The target is N-acetylmuramoyl-L-alanine amidase from Thermoanaerobacteraceae, and the binder is a 68-residue miniprotein.

Target sequence: MLIAIDPGHGGKDPGVVVGNYKEKDINLGIALKLREILLDKNISVVMTRNKDETVDLQQRCNIANKNKTDYFISIHCNSFTVPSANGTETYAYPRSLAGRNLAQYVQNEIVEMLKTTNRGVKYESFYVLKRTVMPAILVETAFMSNPQNLDLLLQKPEVFAEAIAVGLMKLLQGTDYKQVDDIEKLQMKGIINKHYDPKSFVTWGEFASVIIKILEGTK

Starting binder sequence, the first reference: MYFFDFSELSPELLSIYRRVKRKFKESLRKKGLSATEEDYKRQFSHWLSHFLDDYEDFANSYLNSVDD

Modelled complex:
Amino acid sequence: MLIAIDPGHGGKDPGVVVGNYKEKDINLGIALKLREILLDKNISVVMTRNKDETVDLQQRCNIANKNKTDYFISIHCNSFTVPSANGTETYAYPRSLAGRNLAQYVQNEIVEMLKTTNRGVKYESFYVLKRTVMPAILVETAFMSNPQNLDLLLQKPEVFAEAIAVGLMKLLQGTDYKQVDDIEKLQMKGIINKHYDPKSFVTWGEFASVIIKILEGTK
Amino acid sequence: MYFFDFSELSPELLSIYRRVKRKFKESLRKKGLSATEEDYKRQFSHWLSHFLDDYEDFANSYLNSVDD
């Protein structure tokens, strides 16, 4: 079992910057702790970087693909225009069932152990999710733009790393993944682009949009 | 974050930035909120950092982030 760990940004790309804190450093700290935890569990690791250095998106994918890693885990911190945005979200590539499965285990553990707002598993065609050839996730651990989330990132990087490791270990132990509800199935098929509360109301406009996307996808 | 000098953005990226910023402003105003130009630039740079040359995928992804 070989895991690719991808600490987002690095070198000339600091990522999100809040005061003197740079995303690249937080990402690397969490990633190095995750590597130590996985090595202690006899899981081999390939890092896209293990120090403060510049690695472009193509090179991150090349490292994982050339080494034929079994899973790819990218570690990032989130940011938003307003500081009240907060919580954890984990991305997988659209239509990747294996990526979705890993993302759900990791998302659940971070939310449970860090008590962050659960923003759910999401799907995007981010470069590192699209161009890697193995199941891949991108973890937006918490919002550096939110003061409470930033404090968690600075004070508890080891807990973020442990949560990611526990999520991965639960997947590898052959635990059946959680049954995917119909809203999540629609998101995985690319018919809707975000999570919706299954109990929320839908407008006729939203319903028509979903139907048209279904009809267009059956071509 | 890839720190972009906004004077160096391609016309395509600048068009995407302006289009999505307009939607962000509208969404924030409905909630009684506002943001600075630096806040908009920071969010744009953050989201763009996940893409390389596929600006259509980026534009669609960035527009969807407004609706959250």

Every structure and every change in binding described here was computed by a model that scores predicted interfaces; none was measured in the laboratory.

The first variant carried a single mutation in the binder's third helix, serine 65 to tryptophan. With this mutation, the binder was predicted to bind the target more tightly, by a clear margin. Ser65 had made only marginal contact with the target's Phe80. Trp65 lay against the target's Phe80 and Phe143 and formed a hydrogen bond to its Glu89. Elsewhere, the binder's Gln43 gained side-chain hydrogen bonds to the backbone of the target's Ser79 and Thr81, and contact with the target's Val82 passed from the binder's Leu28 to its Leu33. The salt bridge from the binder's Asp57 to the target's Lys130 was lost. The likely reason for the gain is that a large aromatic side chain offered the two target phenylalanines far more nonpolar surface than serine could. This variant became the reference.

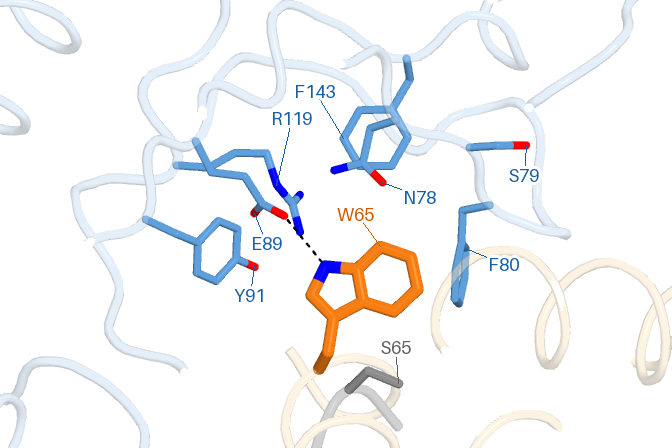
Serine 65 to tryptophan in close-up, with the old side chain in gray, the new one in orange and target residues, including Phe80, Glu89 and Phe143, in blue. Here and below, any dashes link polar atoms that lie close in one sampled model; the text follows the consensus of the predictions, so the two can differ.

The second variant changed the same position again, tryptophan 65 to phenylalanine. Predicted affinity class for this mutation: improved, and by a large step. Phe65 gave up the hydrogen bond to the target's Glu89 but kept contact with its Phe80 and Phe143, and added contact with its Asn78. The binder's His46 now touched the target's Val16 and formed a side-chain hydrogen bond to the backbone of Ser79, while the binder's Asp53 formed a salt bridge with the target's Arg131. The smaller aromatic ring may have suited this largely nonpolar site better than the bulkier, more polar indole. The variant with Phe65 became the reference.

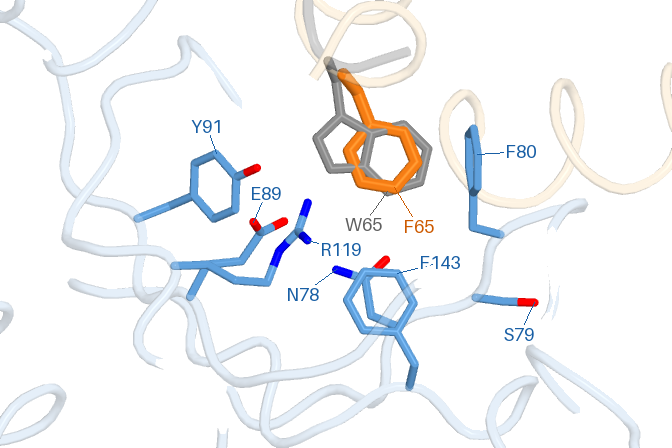
Tryptophan 65 to phenylalanine in close-up, with target residues including Asn78, Phe80 and Phe143.

Next came a mutation in the binder's second helix, aspartate 39 to glutamate. For the binder in complex with the target, this was predicted to be an affinity-reducing change, of plain but not extreme size. Both side chains touched the target's Thr81, so the direct contact hardly changed. Around it, the binder's Gln43 lost its hydrogen bond to the Thr81 side chain, Phe65 lost contact with the target's Phe143, and the salt bridge from the binder's Asp53 to the target's Arg131 disappeared. A salt bridge from the binder's Asp57 to the target's Lys130 appeared. Charge was conserved, so the extra length of glutamate may have been what disturbed the neighboring contacts. The reference stayed as it was.

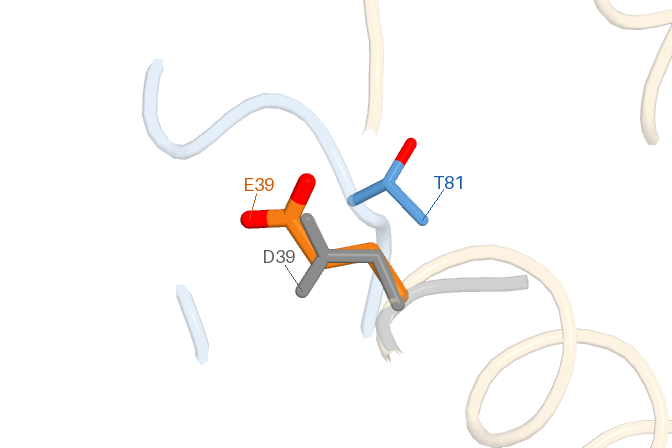
Aspartate 39 to glutamate in close-up, beside the target's Thr81.

The following variant carried histidine 50 to tyrosine, near the end of the binder's second helix. Basically, the mutation was predicted to push binding nowhere. His50 had touched the target's His76, Phe126 and Leu138, formed a hydrogen bond to its Glu140 and shared a backbone-to-backbone hydrogen bond with its Tyr127. Tyr50 reproduced all of these. The only listed loss was the salt bridge between the binder's Asp53 and the target's Arg131. Tyrosine is also aromatic and able to form hydrogen bonds, which probably explains why it could stand in for histidine. With no predicted gain, the reference was kept.

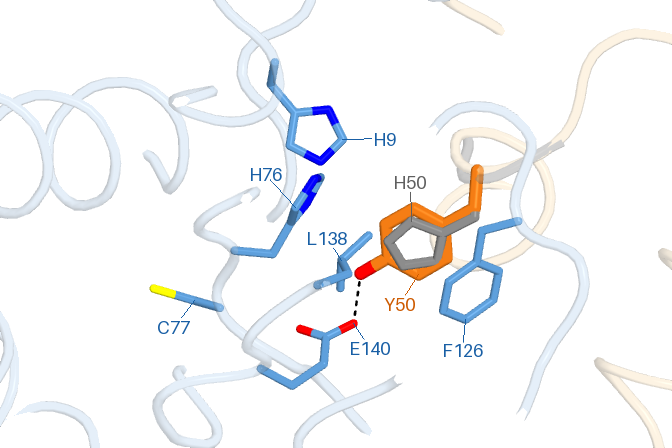
Histidine 50 to tyrosine in close-up, with target residues including His76, Phe126, Leu138 and Glu140.

Attention then moved to the loop after that helix, with phenylalanine 51 to serine. The model suggested that this mutation severely hinders recognition of the target. Phe51 had lain against the target's Phe126; Ser51 made only slight contact with the target's Ser125, Phe126 and Tyr127. The binder's His50 also lost its contact with the target's His76, and Leu52 lost its contact with Tyr127. The salt bridge to the target's Lys130 shifted from the binder's Asp54 to Asp53. Serine is small and polar, and probably could not replace the nonpolar surface that phenylalanine had presented to Phe126. The variant was set aside.

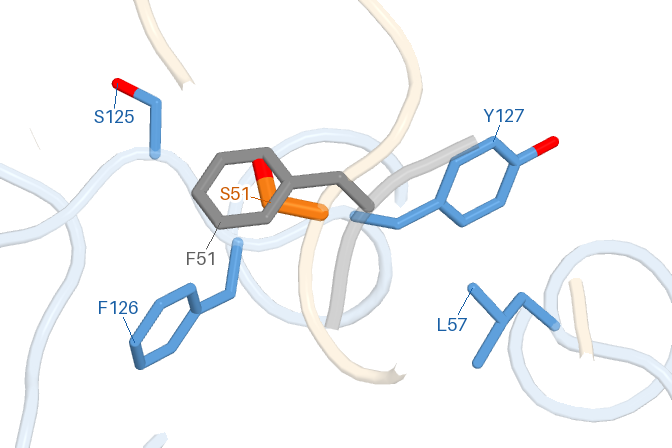
Phenylalanine 51 to serine in close-up, near the target's Leu57, Ser125, Phe126 and Tyr127.

Position 50 was then revisited with histidine 50 to leucine. Predicted affinity flag for this mutation: strongly down. The model could not place this variant on the target with confidence, so its new contacts cannot be described. What was at stake was the set held by His50: the target's His76, Phe126 and Leu138, and the hydrogen bond to Glu140. Leucine can offer nonpolar surface but its side chain cannot form hydrogen bonds, and this may be why it failed in the model where tyrosine had been tolerated. The reference retained His50.

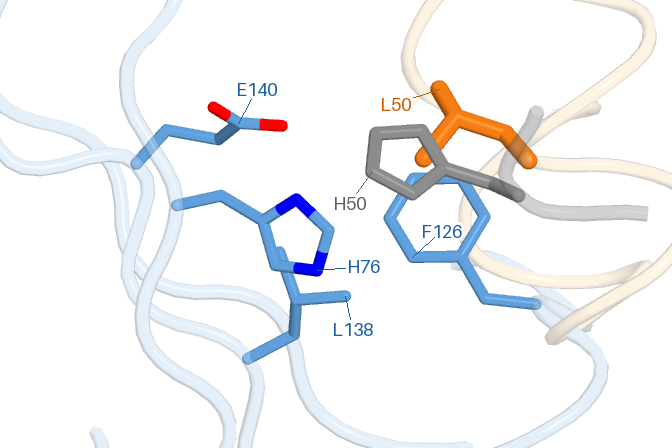
Histidine 50 to leucine in close-up, the variant laid onto the reference pose, with the target's His76, Phe126, Leu138 and Glu140.

The next mutation was glutamine 43 to leucine, in the binder's second helix. With it, the binder was predicted to bind the target less tightly, by a clear margin. Gln43 had touched the target's Phe80 and formed side-chain hydrogen bonds to Thr81 and to the backbone of Ser79 and Thr81. Leu43 still touched Phe80 and Thr81, and the binder's Phe24 and Ala35 gained contact with Thr81. However, the binder's His46 lost both its hydrogen bond and its contact with the target's Ser79, and His50 lost contact with His76. Leucine cannot replace the hydrogen bonds of glutamine, a probable reason for the loss. The reference did not change.

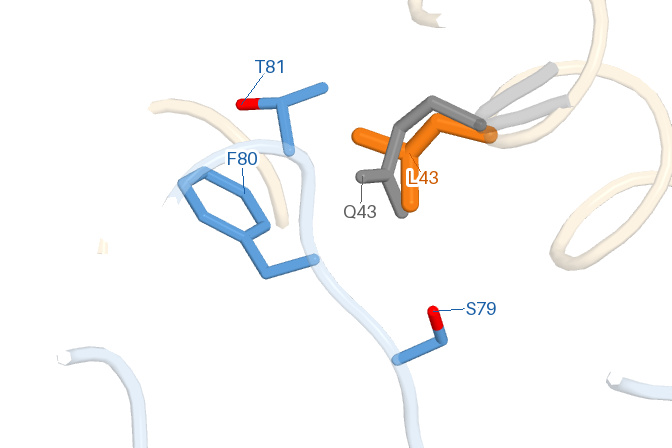
Glutamine 43 to leucine in close-up, with the target's Ser79, Phe80 and Thr81.

In the loop after the second helix, the next variant had leucine 52 to isoleucine. Predicted affinity class: unaltered. Leu52 had touched the target's Tyr127; Ile52 kept that contact and added one with the target's Leu57. The salt bridge from the binder's Asp53 to the target's Arg131 was lost. The two side chains are similar in size and equally nonpolar, which fits the small effect. Leu52 remained in the reference.

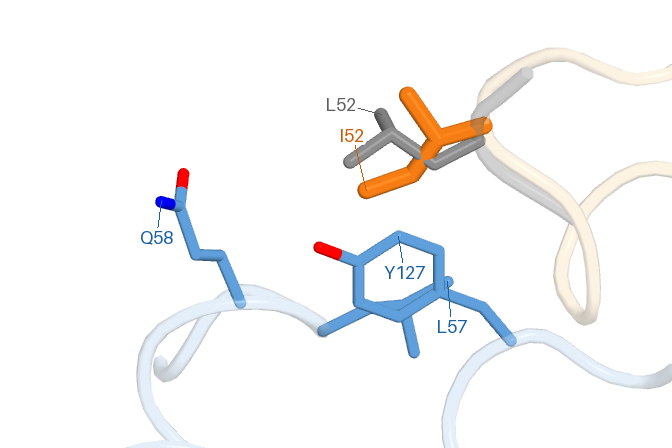
Leucine 52 to isoleucine in close-up, with the target's Leu57, Gln58 and Tyr127.

Two positions further along the same loop, the mutation was aspartate 54 to glutamate. For the binder in complex with the target, this was predicted to be a strongly affinity-reducing change. Asp54 had formed a salt bridge with the target's Lys130. The model gave no reliable placement for the Glu54 variant, so the fate of that salt bridge is unknown. Both residues are acidic, so charge alone does not account for the result; the longer side chain may not have been accommodated. Asp54 was retained.

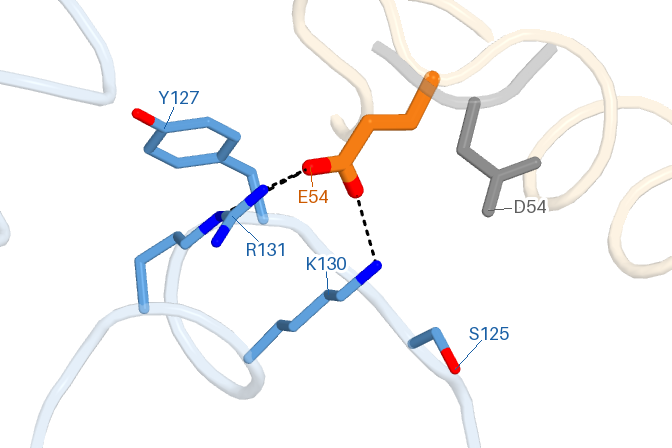
Aspartate 54 to glutamate in close-up, with target residues including Lys130 and Arg131.

Back in the second helix, the next variant carried tryptophan 47 to phenylalanine. Basically, this mutation was predicted to push binding sharply downward. Trp47 had touched the target's Tyr91 and Phe126, whereas Phe47 reached only Phe126. The binder's neighboring His46 lost its hydrogen bonds to the target's Asn78 and to the backbone of Ser79. A salt bridge from the binder's Asp57 to the target's Lys130 was gained. Phenylalanine is aromatic but smaller, and probably covered too little of the surface that tryptophan had filled. The reference kept Trp47.

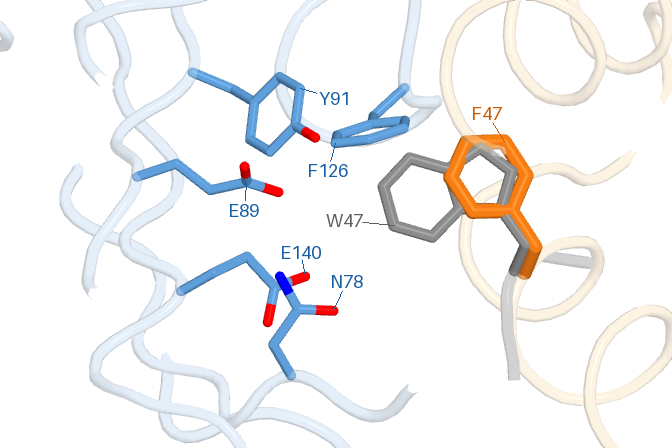
Tryptophan 47 to phenylalanine in close-up, with target residues including Tyr91 and Phe126.

The next mutation lay near the binder's amino terminus, phenylalanine 4 to lysine. The model suggested that it does not affect recognition of the target. Neither Phe4 nor Lys4 made a steady contact with the target, so the exchange of a nonpolar side chain for a charged one probably had little to act on. The salt bridge between the binder's Asp53 and the target's Arg131 was again absent. The reference was unchanged.

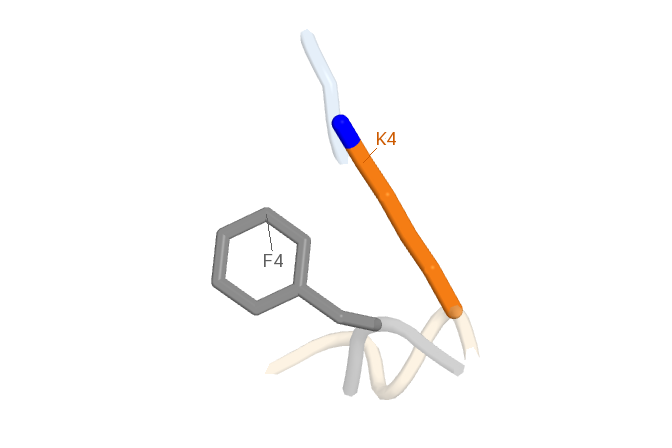
Phenylalanine 4 to lysine in close-up, with no target residue near enough to be drawn.

The loop between the binder's first two helices was tested with leucine 33 to tryptophan. Predicted affinity flag: flat. Leu33 had touched the target's Val82; Trp33 touched both Val82 and Pro83. The salt bridge from the binder's Asp53 to the target's Arg131 was lost. The larger side chain found more nonpolar surface, but the contacts do not show why this brought no predicted benefit. Leu33 stayed in the reference.

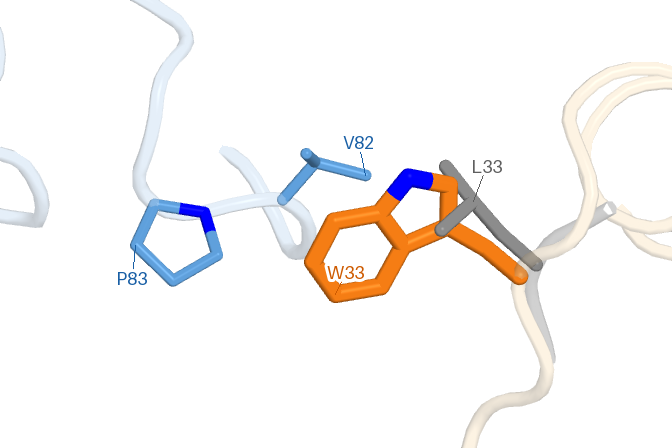
Leucine 33 to tryptophan in close-up, with the target's Val82 and Pro83.

Position 51 was then examined a second time, with phenylalanine 51 to glutamine. With this mutation, the binder was predicted to bind the target much less tightly. Gln51 lost the contact with the target's Phe126, touched Leu57 instead and formed a backbone-to-backbone hydrogen bond with Tyr127. The binder's Leu52 gained contact with the target's Ser125 and Phe126, yet His46 lost its contact with Val16 and its hydrogen bond to the backbone of Ser79. Glutamine is larger than serine but still polar, so the common deficiency of the two replacements was probably the missing aromatic surface. Phe51 was kept.

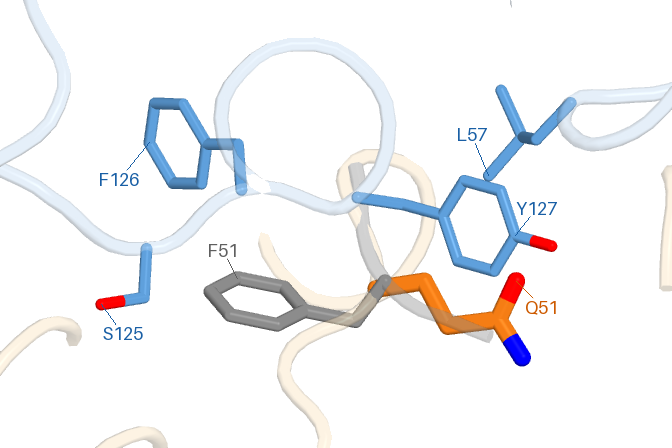
Phenylalanine 51 to glutamine in close-up, with the target's Leu57, Ser125, Phe126 and Tyr127.

The second helix was altered once more, by serine 49 to asparagine. Predicted affinity class: severely compromised. Ser49 had made only slight contact with the target's His9 and Leu57. No dependable pose was obtained for the Asn49 variant, so no new contacts can be cited. Asparagine is also polar but larger, and a shortage of room is one possible explanation. The reference retained Ser49.

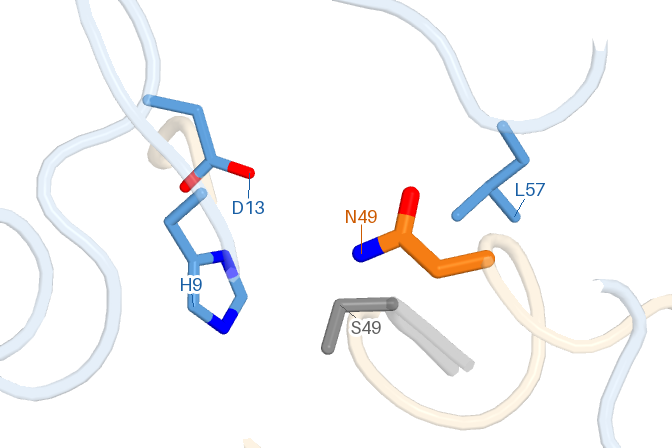
Serine 49 to asparagine in close-up, the variant laid onto the reference pose, with the target's His9, Asp13 and Leu57.

Position 43 was next changed in another way, glutamine 43 to lysine. For the binder in complex with the target, this was predicted to be a strongly affinity-reducing change. The model could not settle on a pose, leaving the fate of the hydrogen bonds to the target's Ser79 and Thr81 unknown. Lysine is polar, as glutamine is, but it carries a positive charge and lacks the amide group, either of which may have mattered. Gln43 remained.

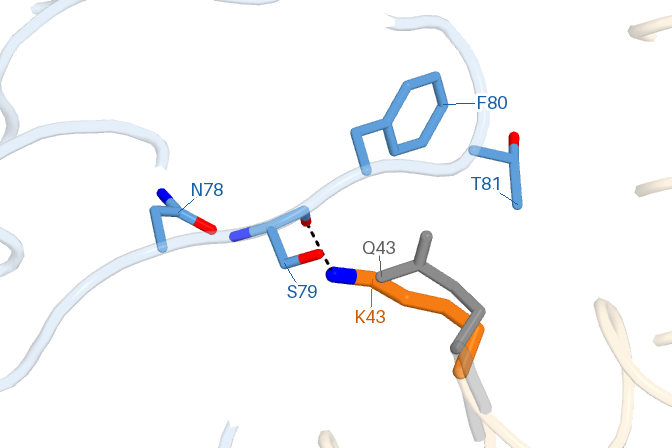
Glutamine 43 to lysine in close-up, with the target's Asn78, Ser79, Phe80 and Thr81.

Leucine 52 to glycine followed, in the loop after the second helix. Basically, the mutation was predicted to push binding nowhere. Gly52 lost the contact with the target's Tyr127 and came only marginally near Leu57. The binder's Gln43 lost its hydrogen bonds to the backbone of the target's Ser79 and Thr81, though it gained contact with the Thr81 side chain, as did the binder's Tyr40. Contact with the target's Val82 passed from the binder's Leu33 back to Leu28. Since glycine has no side chain to offer, the contact made by Leu52 probably contributed little to the prediction. The reference stood.

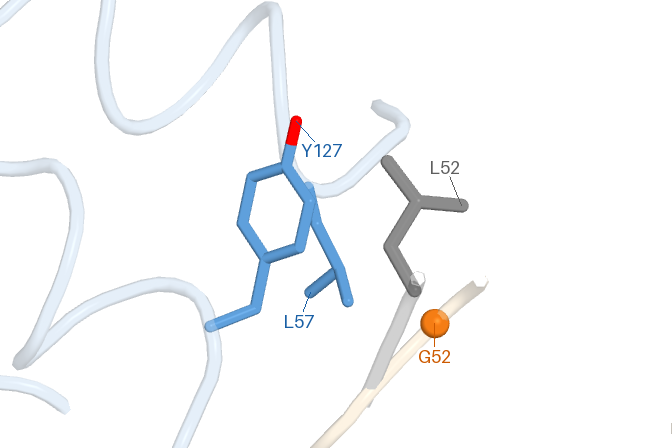
Leucine 52 to glycine in close-up, with the target's Leu57 and Tyr127.

The best design overall was therefore the second variant, which differs from the starting binder only in having phenylalanine instead of serine at position 65. It was predicted to bind far better than the start.

Best binder sequence: MYFFDFSELSPELLSIYRRVKRKFKESLRKKGLSATEEDYKRQFSHWLSHFLDDYEDFANSYLNFVDD

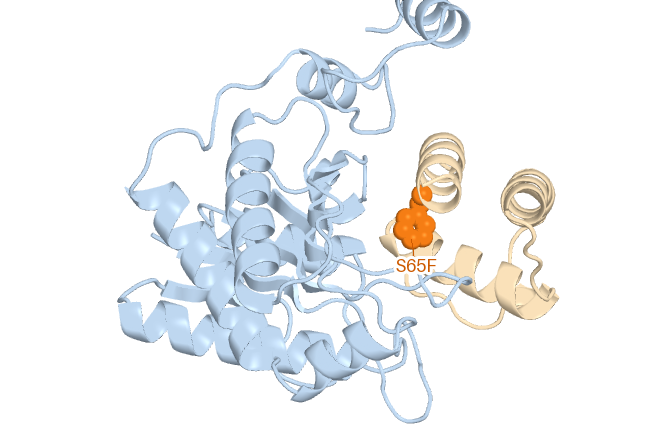
The whole complex, with the target in pale blue, the binder in pale orange and the side chain that differs from the start shown as orange spheres.

For this target, the predictions favor a binder that presents aromatic surface at a few defined places. Position 65 rewarded an aromatic side chain facing the target's Phe80 and Phe143, with phenylalanine preferred to tryptophan, and both to serine. Position 51 needs phenylalanine or something similarly nonpolar against the target's Phe126; the polar serine and glutamine both failed badly in the model. Position 47 favors the full size of tryptophan, which reaches the target's Tyr91 as well as Phe126.

Polar side chains matter between these aromatic ones. Position 50 appears to want a ring that can also form hydrogen bonds, since histidine and tyrosine scored alike and leucine did not. Position 43 favors glutamine, whose side chain bonds to the target's Ser79 and Thr81; neither leucine nor lysine replaced it. Aspartate is preferred to glutamate at positions 39 and 54, the latter facing the target's Lys130, so an acidic charge of the wrong length is best avoided. Position 49 is best left as serine, although only asparagine was tried.

Other positions were permissive: 52 accepted isoleucine and even glycine, 33 accepted tryptophan, and 4 accepted lysine. The salt bridge from the binder's Asp53 to the target's Arg131 vanished in several variants with unchanged predicted binding, so it seems a poor foundation for a design. More broadly, an added contact did not guarantee a predicted gain; the kind of side chain, and its fit to the site, seemed to count for more.